# Mutating a nanobody against UPF0235 protein A2Z35_02180

The target was UPF0235 protein A2Z35_02180 from Actinobacteria bacterium RBG_19FT_COMBO_36_27.

Target sequence: MKTENVKLIITPNSAVSGVYGTYKDRIKIKLNSIPEKGRANKELIKFISNKTGVPRKNIKIIAGEKSIYKEISINHDKDLDLTSKLLSD

Starting nanobody, numbered sequentially along the chain: QVQLQESGGGLVQAGGSLRLSCAASGSNFSSYPMGWYRQAPGKEREFVAGINSIRSTTYADSVKGRFTISRDNDTVYLQMNSLKPEDTAVYYCAAGKGRSVYRPSGVDYWGQGTQVTVSS

In silico complex, binder last:
């Protein structure tokens, strides 16, 4: 088991959730959720889980819980860099 | 010719700290994933930590919270805190041209290794 840490910049309240490249070593993610407390974070974890195939319980926000500048941890046993999987879509 | 040169190994008491460095030469390594492996006597070489070109980090769960990987262009560092006797091993710097150094078969370049010994 490995823990992969990924820095993100989040735009909530978007028409379609998706990955939109990088900005200053952060993966840019737009989320189809209102910017209400906790909903954007729950949708982020769901989005990452669906994109990577990692269970939601293994994905945690470890910094920036109330900020668009977030860091997540992903606990997994896959042979691939999940950062690269997120960007290649 | 690509070369990886480790430094910073040594003998330390349990609970102590060491900082390993790996200097890469012979290519532009800023775009390569790099990392650290370790091998204890009689055991297979195992992944310790990795860092990619956007500084996303990955840690084996056995070292998470105690070790920190970082990079500065072509140099990779491993800060090792709260060392345990179980951390005793030869530590190898690793670099890959691919996207992952999580398995030995994905590593394209190895350093010569530096011994870390943690005494009780």
């Amino acid at each position: 088991m490995k823990t992969e840490n990924v820095k993100l910049i989040i735009t909530p309240n978007s028409a379609v959730s998706g990955v939109y490249g990088t900005y200053k070593d952060r993966i840019k993610i737009k989320l189809n959720s209102i910017p209400e407390k906790g909903r954007a974070n729950k949708e982020l974890i769901k989005f990452i889980s669906n994109k990577t195939g990692v269970p939601r319980k293994n994905i945690k926000i470890i910094a920036g819980e109330k900020s668009i500048y977030k860091e997540i941890s992903i606990n997994h046993d896959k042979d691939l860099d999940l950062t690269s999987k997120l960007l290649s879509d | 010719q690509v070369q990886l040169q480790e430094s910073g190994g040594g003998l330390v008491q349990a609970g102590g700290s060491l900082r390993l460095s790996c200097a890469a030469s012979g290519s532009n390594f800023s775009s390569y994933p790099m990392g650290w492996y370790r091998q204890a006597p009689g055991k297979e070489r195992e992944f310790v930590a990795g860092i990619n070109s956007i500084r996303s980090t990955t840690y084996a769960d056995s070292v998470k919270g105690r070790f920190t990987i970082s990079r500065d262009n072509d140099t990779v560092y491993l800060q090792m805190n709260s060392l345990k006797p179980e951390d005793t091993a030869v530590y190898y710097c690793a670099a890959g041209k691919g996207r992952s150094v999580y398995r030995p078969s994905g590593v394209d370049y190895w350093g010569q290794g530096t011994q870390v010994t943690v005494s009780s």

All structures and outcomes below are unverified predictions, computed rather than measured.

## Design 1: S53W + Y102H

The prediction for S53W + Y102H was a gain in binding over the starting nanobody. In CDR2, S53 had only grazed target D25, whereas the large, hydrophobic tryptophan reached target L87. In CDR3, Y102 had rested against target K2, D79, L80 and D81, and the smaller histidine kept K2 and D81. Binder N52 gained a hydrogen bond to target T83, while binder S56 stopped packing there and bonded to the backbone of target N5. Either mutation could have driven the gain, and both entered the running best.

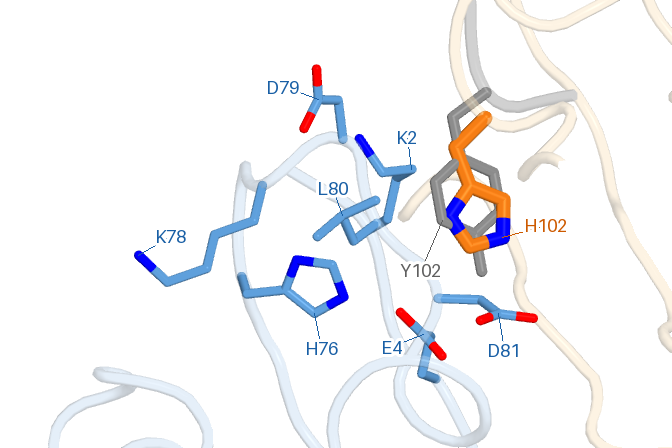
Y102H is shown near target K2, D79, L80 and D81, with the old side chain gray, the new one orange and target residues blue. In every panel, a dashed line is a polar contact in that particular model; only those that persist from model to model count as bonds in the text.

## Design 2: R99K + R103W

Of the running best and the R99K + R103W variant, the better predicted binder was the variant. R99 in CDR3 had no stable contact in the running best, but lysine touched target S84. R103 had formed a salt bridge with target D79; tryptophan, whose ring carries an NH donor, kept the packing and made a hydrogen bond instead. Binder S100 shifted from target L80 to D81, and binder N52 lost its bond to D81. The salt bridge thus appeared dispensable, and both mutations were carried forward.

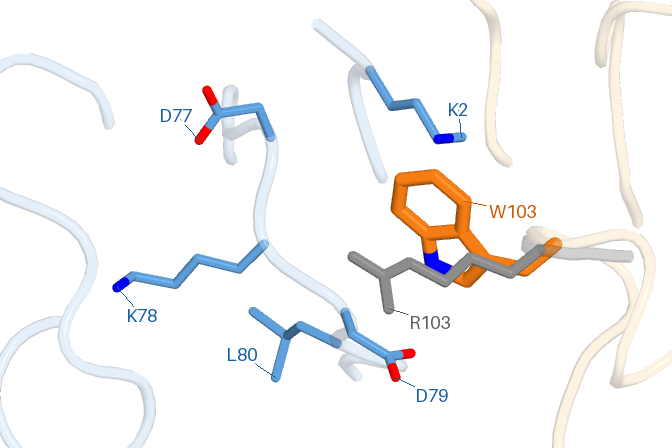
R103W is shown beside target D77, K78, D79 and L80.

## Design 3: S56Y

Relative to the running best, S56Y made the predicted interaction much weaker. S56 in CDR2 had hydrogen-bonded to the backbone of target N5 and nestled against target V6. With tyrosine, no reliable complex emerged. A serine so close to the target's main chain probably left no room for an aromatic ring, and it was retained.

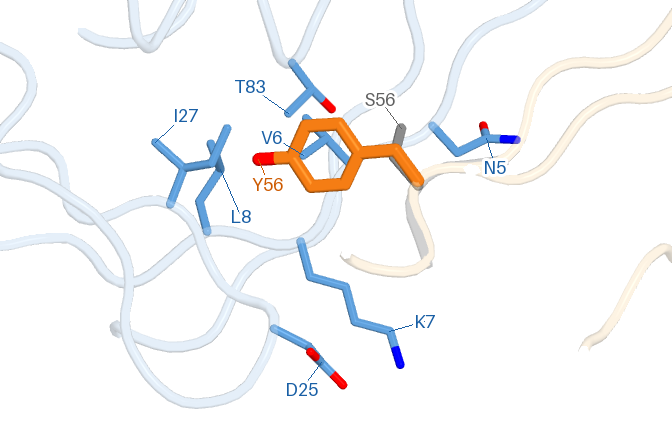
S56Y is overlaid on the earlier design's pose, near target N5, V6, I27 and T83.

## Design 4: I54V + Y59W

In silico, the affinity of I54V + Y59W fell far below that of the running best. In CDR2, I54 had lain against target D25, I27 and T83, and Y59 had made a backbone hydrogen bond with target T3. The variant could not be placed with confidence. Valine removed a carbon from a contacting side chain and tryptophan added bulk, but their effects were inseparable here. Neither was kept.

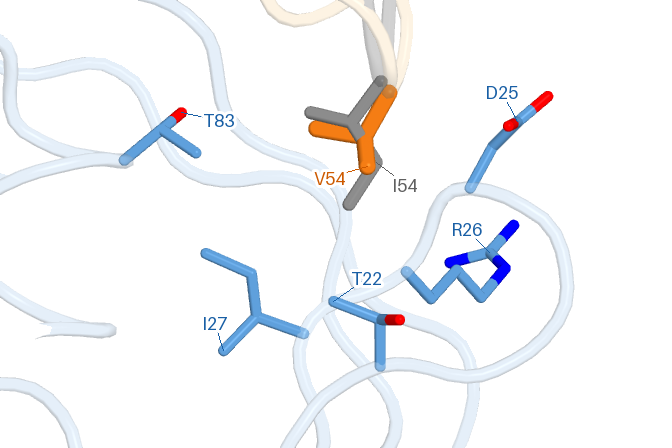
I54V is shown among target D25, I27 and T83.

## Design 5: S56W + K99N

The S56W + K99N variant showed far poorer predicted binding and had no dependable pose. Tryptophan replaced the serine beside target N5 and V6, while asparagine shortened the side chain that had touched target S84. Crowding at position 56 would agree with the tyrosine result, although K99N may have contributed. Both were discarded.

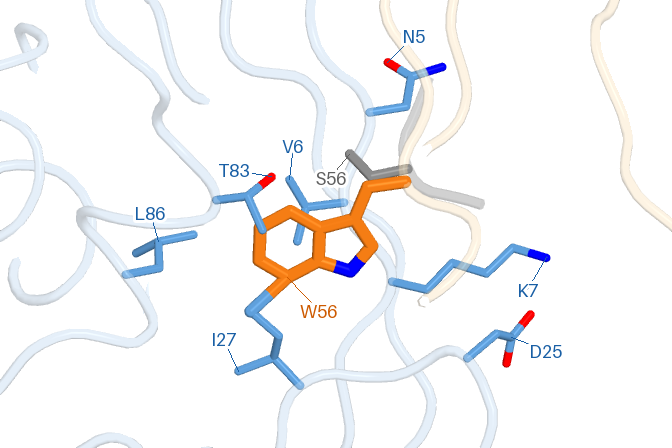
S56W is shown near target N5, V6, I27 and T83.

## Design 6: P33A

For P33A, the computed verdict was a gain in binding. Neither proline nor alanine at this CDR1 position made lasting contact with the target. Elsewhere, binder D61 gained packing against target K2 and binder S100 a hydrogen bond to target D81, while binder K99 left target S84. Removing proline's backbone constraint may have let neighboring loops settle differently. P33A joined the running best.

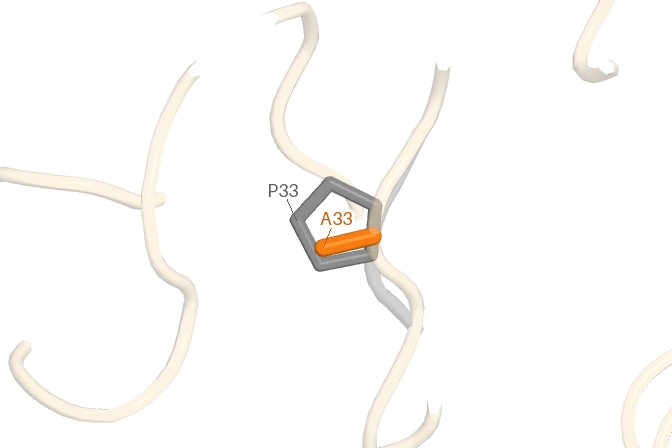
P33A is shown with no target residue close enough to be drawn.

## Design 7: I54M

Between the running best and I54M, the prediction heavily favored the running best. Methionine still touched target D25 and T83 but exchanged I27 for T22. Binder R55 lost its salt bridge to target D25, and binder S56 and D61 lost their packing against target V6 and K2, respectively. The branched shape of isoleucine seemed to matter beyond its hydrophobicity, so I54 stayed.

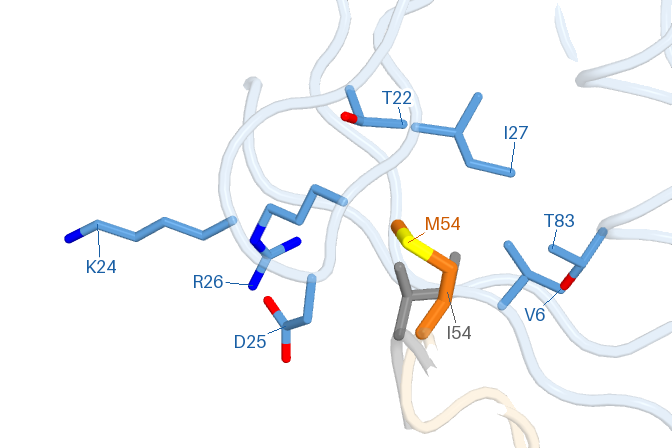
I54M is shown among target T22, D25, I27 and T83.

## Design 8: Y59W

Y59W alone greatly weakened the modelled interaction relative to the running best. The backbone hydrogen bond with target T3 survived, but binder T57 lost a hydrogen bond to target N5, and binder S56 and D61 no longer pressed against target V6 and K2. The larger ring may have disturbed how this stretch lay along the target's strand. Y59W was rejected, and its effect could by itself have accounted for design 4.

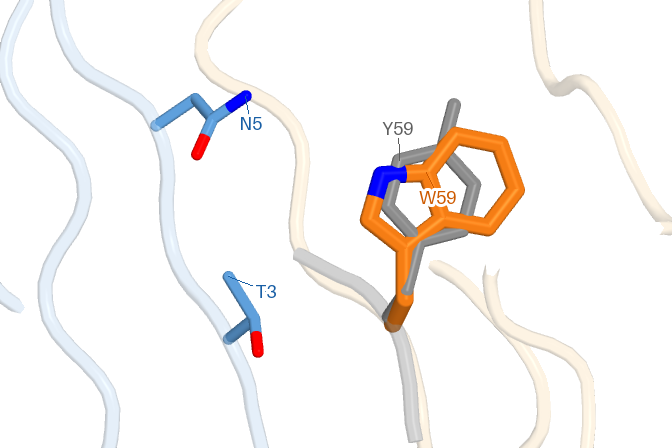
Y59W is shown beside target T3 and N5.

## Design 9: I54Y

The computed affinity of I54Y declined steeply from that of the running best, and its binding arrangement was uncertain. Tyrosine put a broad ring and a polar hydroxyl where isoleucine had met target D25, I27 and T83. As with methionine, a mismatch in shape was a plausible cause. Isoleucine remained.

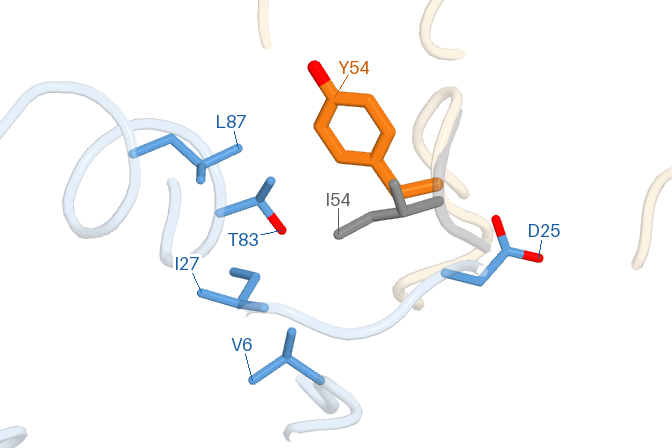
I54Y is overlaid on the earlier design's pose, near target D25, I27 and T83.

## Design 10: S56T + Y59K

The S56T + Y59K variant was predicted to bind far more poorly, with no convincing placement on the target. Threonine preserved serine's hydroxyl but added a methyl group near target N5 and V6. Lysine put a flexible, charged chain on the residue whose backbone had paired with target T3. Either could have been responsible, and neither was adopted.

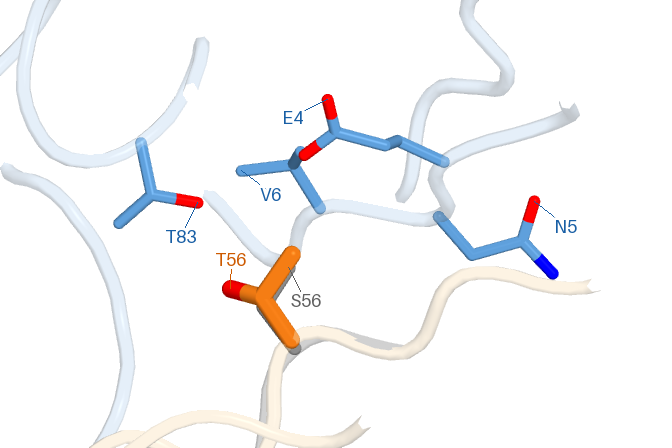
S56T is shown near target E4, N5, V6 and T83.

## Design 11: I54L + T58Y

The forecast for I54L + T58Y was a large loss of binding, and no trustworthy pose was found. Leucine moved the branch point of the side chain that had fitted against target D25, I27 and T83. Tyrosine greatly enlarged CDR2 residue T58, which had rested on target K2 and E4. Poor fit at either site was possible, and the pair was dropped.

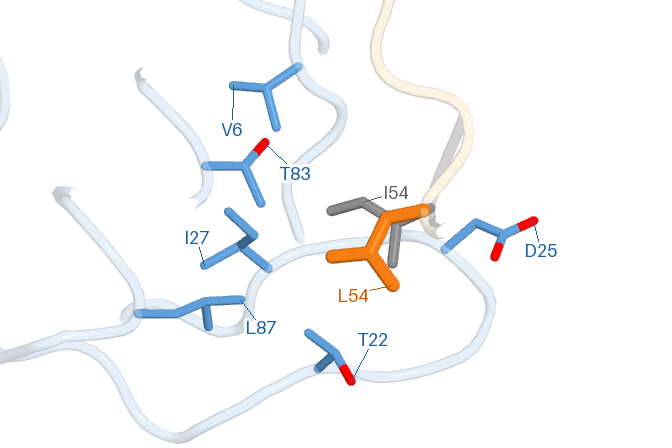
I54L is overlaid on the earlier design's pose, near target D25, I27 and T83.

## Design 12: T58I + Y59F

Of the running best and T58I + Y59F, the running best was by far the better predicted binder. Each mutation removed a hydroxyl, yet I58 still touched target K2 and E4, and F59 kept the backbone bond with target T3. In CDR3, S100 lost its hydrogen bond to target D81, and H102 traded target E4 for L80. These modest shifts did not readily explain so large a loss. Neither mutation was retained.

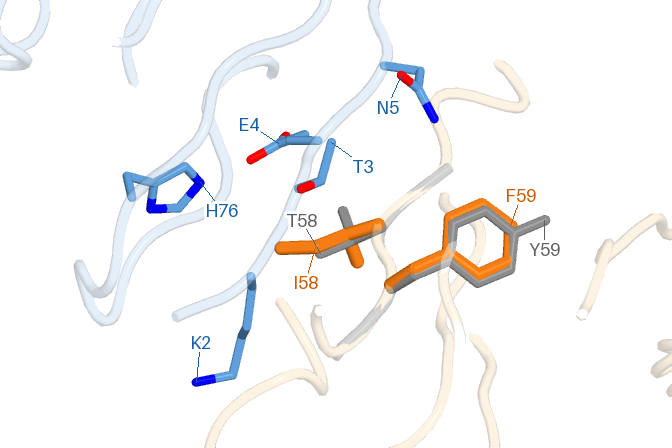
T58I + Y59F is shown alongside target K2, T3, E4 and N5.

## Design 13: S56Y

Tried again on the running best, which now carried A33, S56Y made the predicted interaction much weaker. Replacing the serine that met target N5 and V6 once more left the pose unresolved. P33A had apparently made no room for a ring here, and serine stayed.

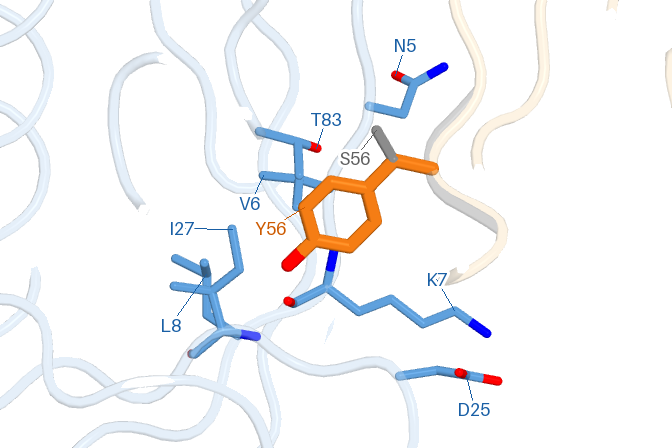
S56Y is laid onto the earlier design's pose, beside target N5, V6, I27 and T83.

## Design 14: R55D + S100R

In silico, affinity dropped sharply from the running best with R55D + S100R. R55 in CDR2 had formed a salt bridge with target D25; aspartate brought a like charge and made no stable contact. R100 touched target D81 but lacked serine's hydrogen bond. Binder I54, D61 and H102 also lost packing against target D25, K2 and E4, respectively. Charge reversal was a plausible cause, though it was not tested alone. Both mutations were set aside.

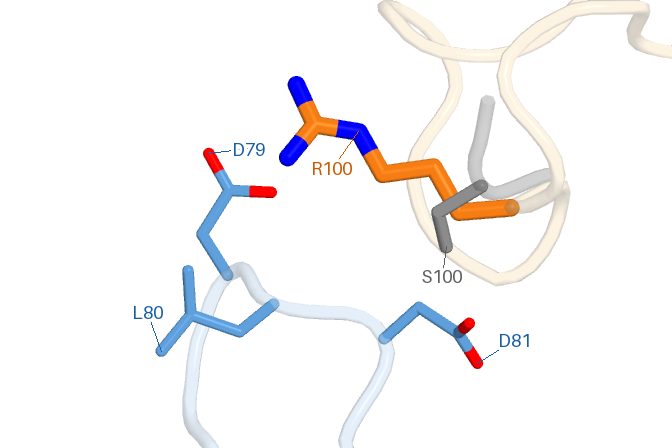
S100R is shown beside target D79, L80 and D81.

## Design 15: S56D + Y59D

The S56D + Y59D variant showed much poorer predicted binding and yielded no credible complex. One carboxylate replaced the hydroxyl that had bonded to the backbone of target N5, and another replaced the ring of the residue paired with target T3. Added negative charge near target E4 may have hurt, but uncharged variants at these positions had also fared badly. The running best was unchanged.

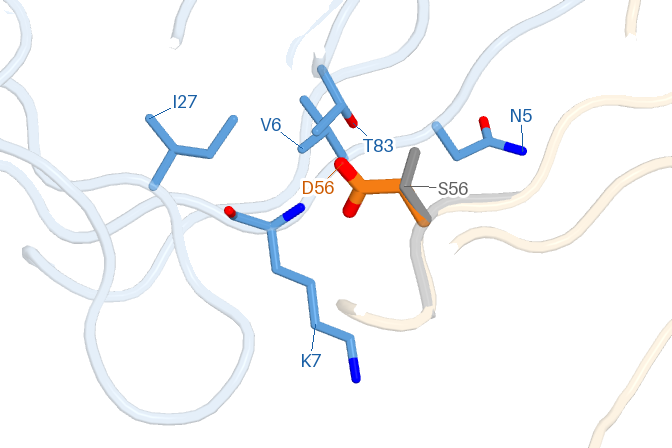
S56D is shown near target N5, V6, K7 and T83.

## Design 16: S100G + W103R

The prediction for S100G + W103R was a loss of binding. Glycine gave up serine's hydrogen bond and packing with target D81. Arginine, the original residue at 103, touched target D79 without a salt bridge and lacked tryptophan's contact with L80. Binder N52 regained its bond to target D81, but binder F47, S56 and H102 lost contact with target K2, V6 and E4, respectively. A weaker CDR3 hold on the target loop was a likely explanation, and neither mutation was kept.

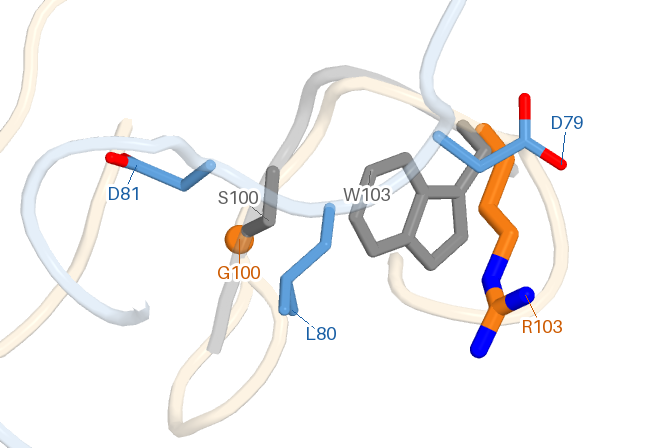
S100G + W103R is shown beside target D79, L80 and D81.

## P33A + S53W + R99K + Y102H + R103W

Design 6 was the best overall, with a confidently modelled interface and far better predicted binding than the starting nanobody.

Final sequence: QVQLQESGGGLVQAGGSLRLSCAASGSNFSSYAMGWYRQAPGKEREFVAGINWIRSTTYADSVKGRFTISRDNDTVYLQMNSLKPEDTAVYYCAAGKGKSVHWPSGVDYWGQGTQVTVSS

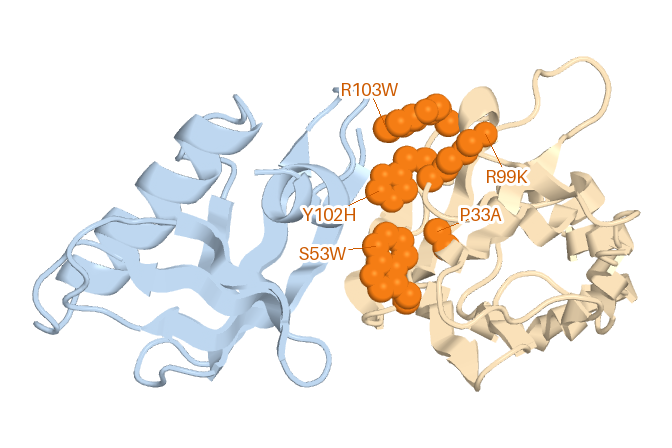
The final complex is shown with the target pale blue, the binder pale orange and the side chains that differ from the start as orange spheres.

## What the predictions favored against this target

The predictions favored a binder lying along the target's N-terminal strand. Binder T57, Y59 and framework D61 made backbone hydrogen bonds with target N5, T3 and M1, supported by F47, T58 and K64. This stretch appeared to need a small hydroxyl side chain at 56 and tyrosine at 59. Nearby, the preferred arrangement had branched, hydrophobic I54 against target I27, positively charged R55 opposite target D25, and N52 bonded to target T83.

At the target's D79 to D81 loop, the favored CDR3 combined small, polar S100 with the rings of H102 and W103; neither design that placed a new arginine there improved predicted binding. A33 helped without touching the target. W53 and K99 arrived with other mutations and had no stable final contacts, so their individual value remained unknown.

The clearest changes to avoid were tyrosine at 56, methionine or tyrosine at 54, and tryptophan at 59, each strongly disfavored alone. Other substitutions from 54 to 59 were tested only in pairs, but every such pair lost heavily. The predictions therefore favored preserving that stretch and seeking gains around it.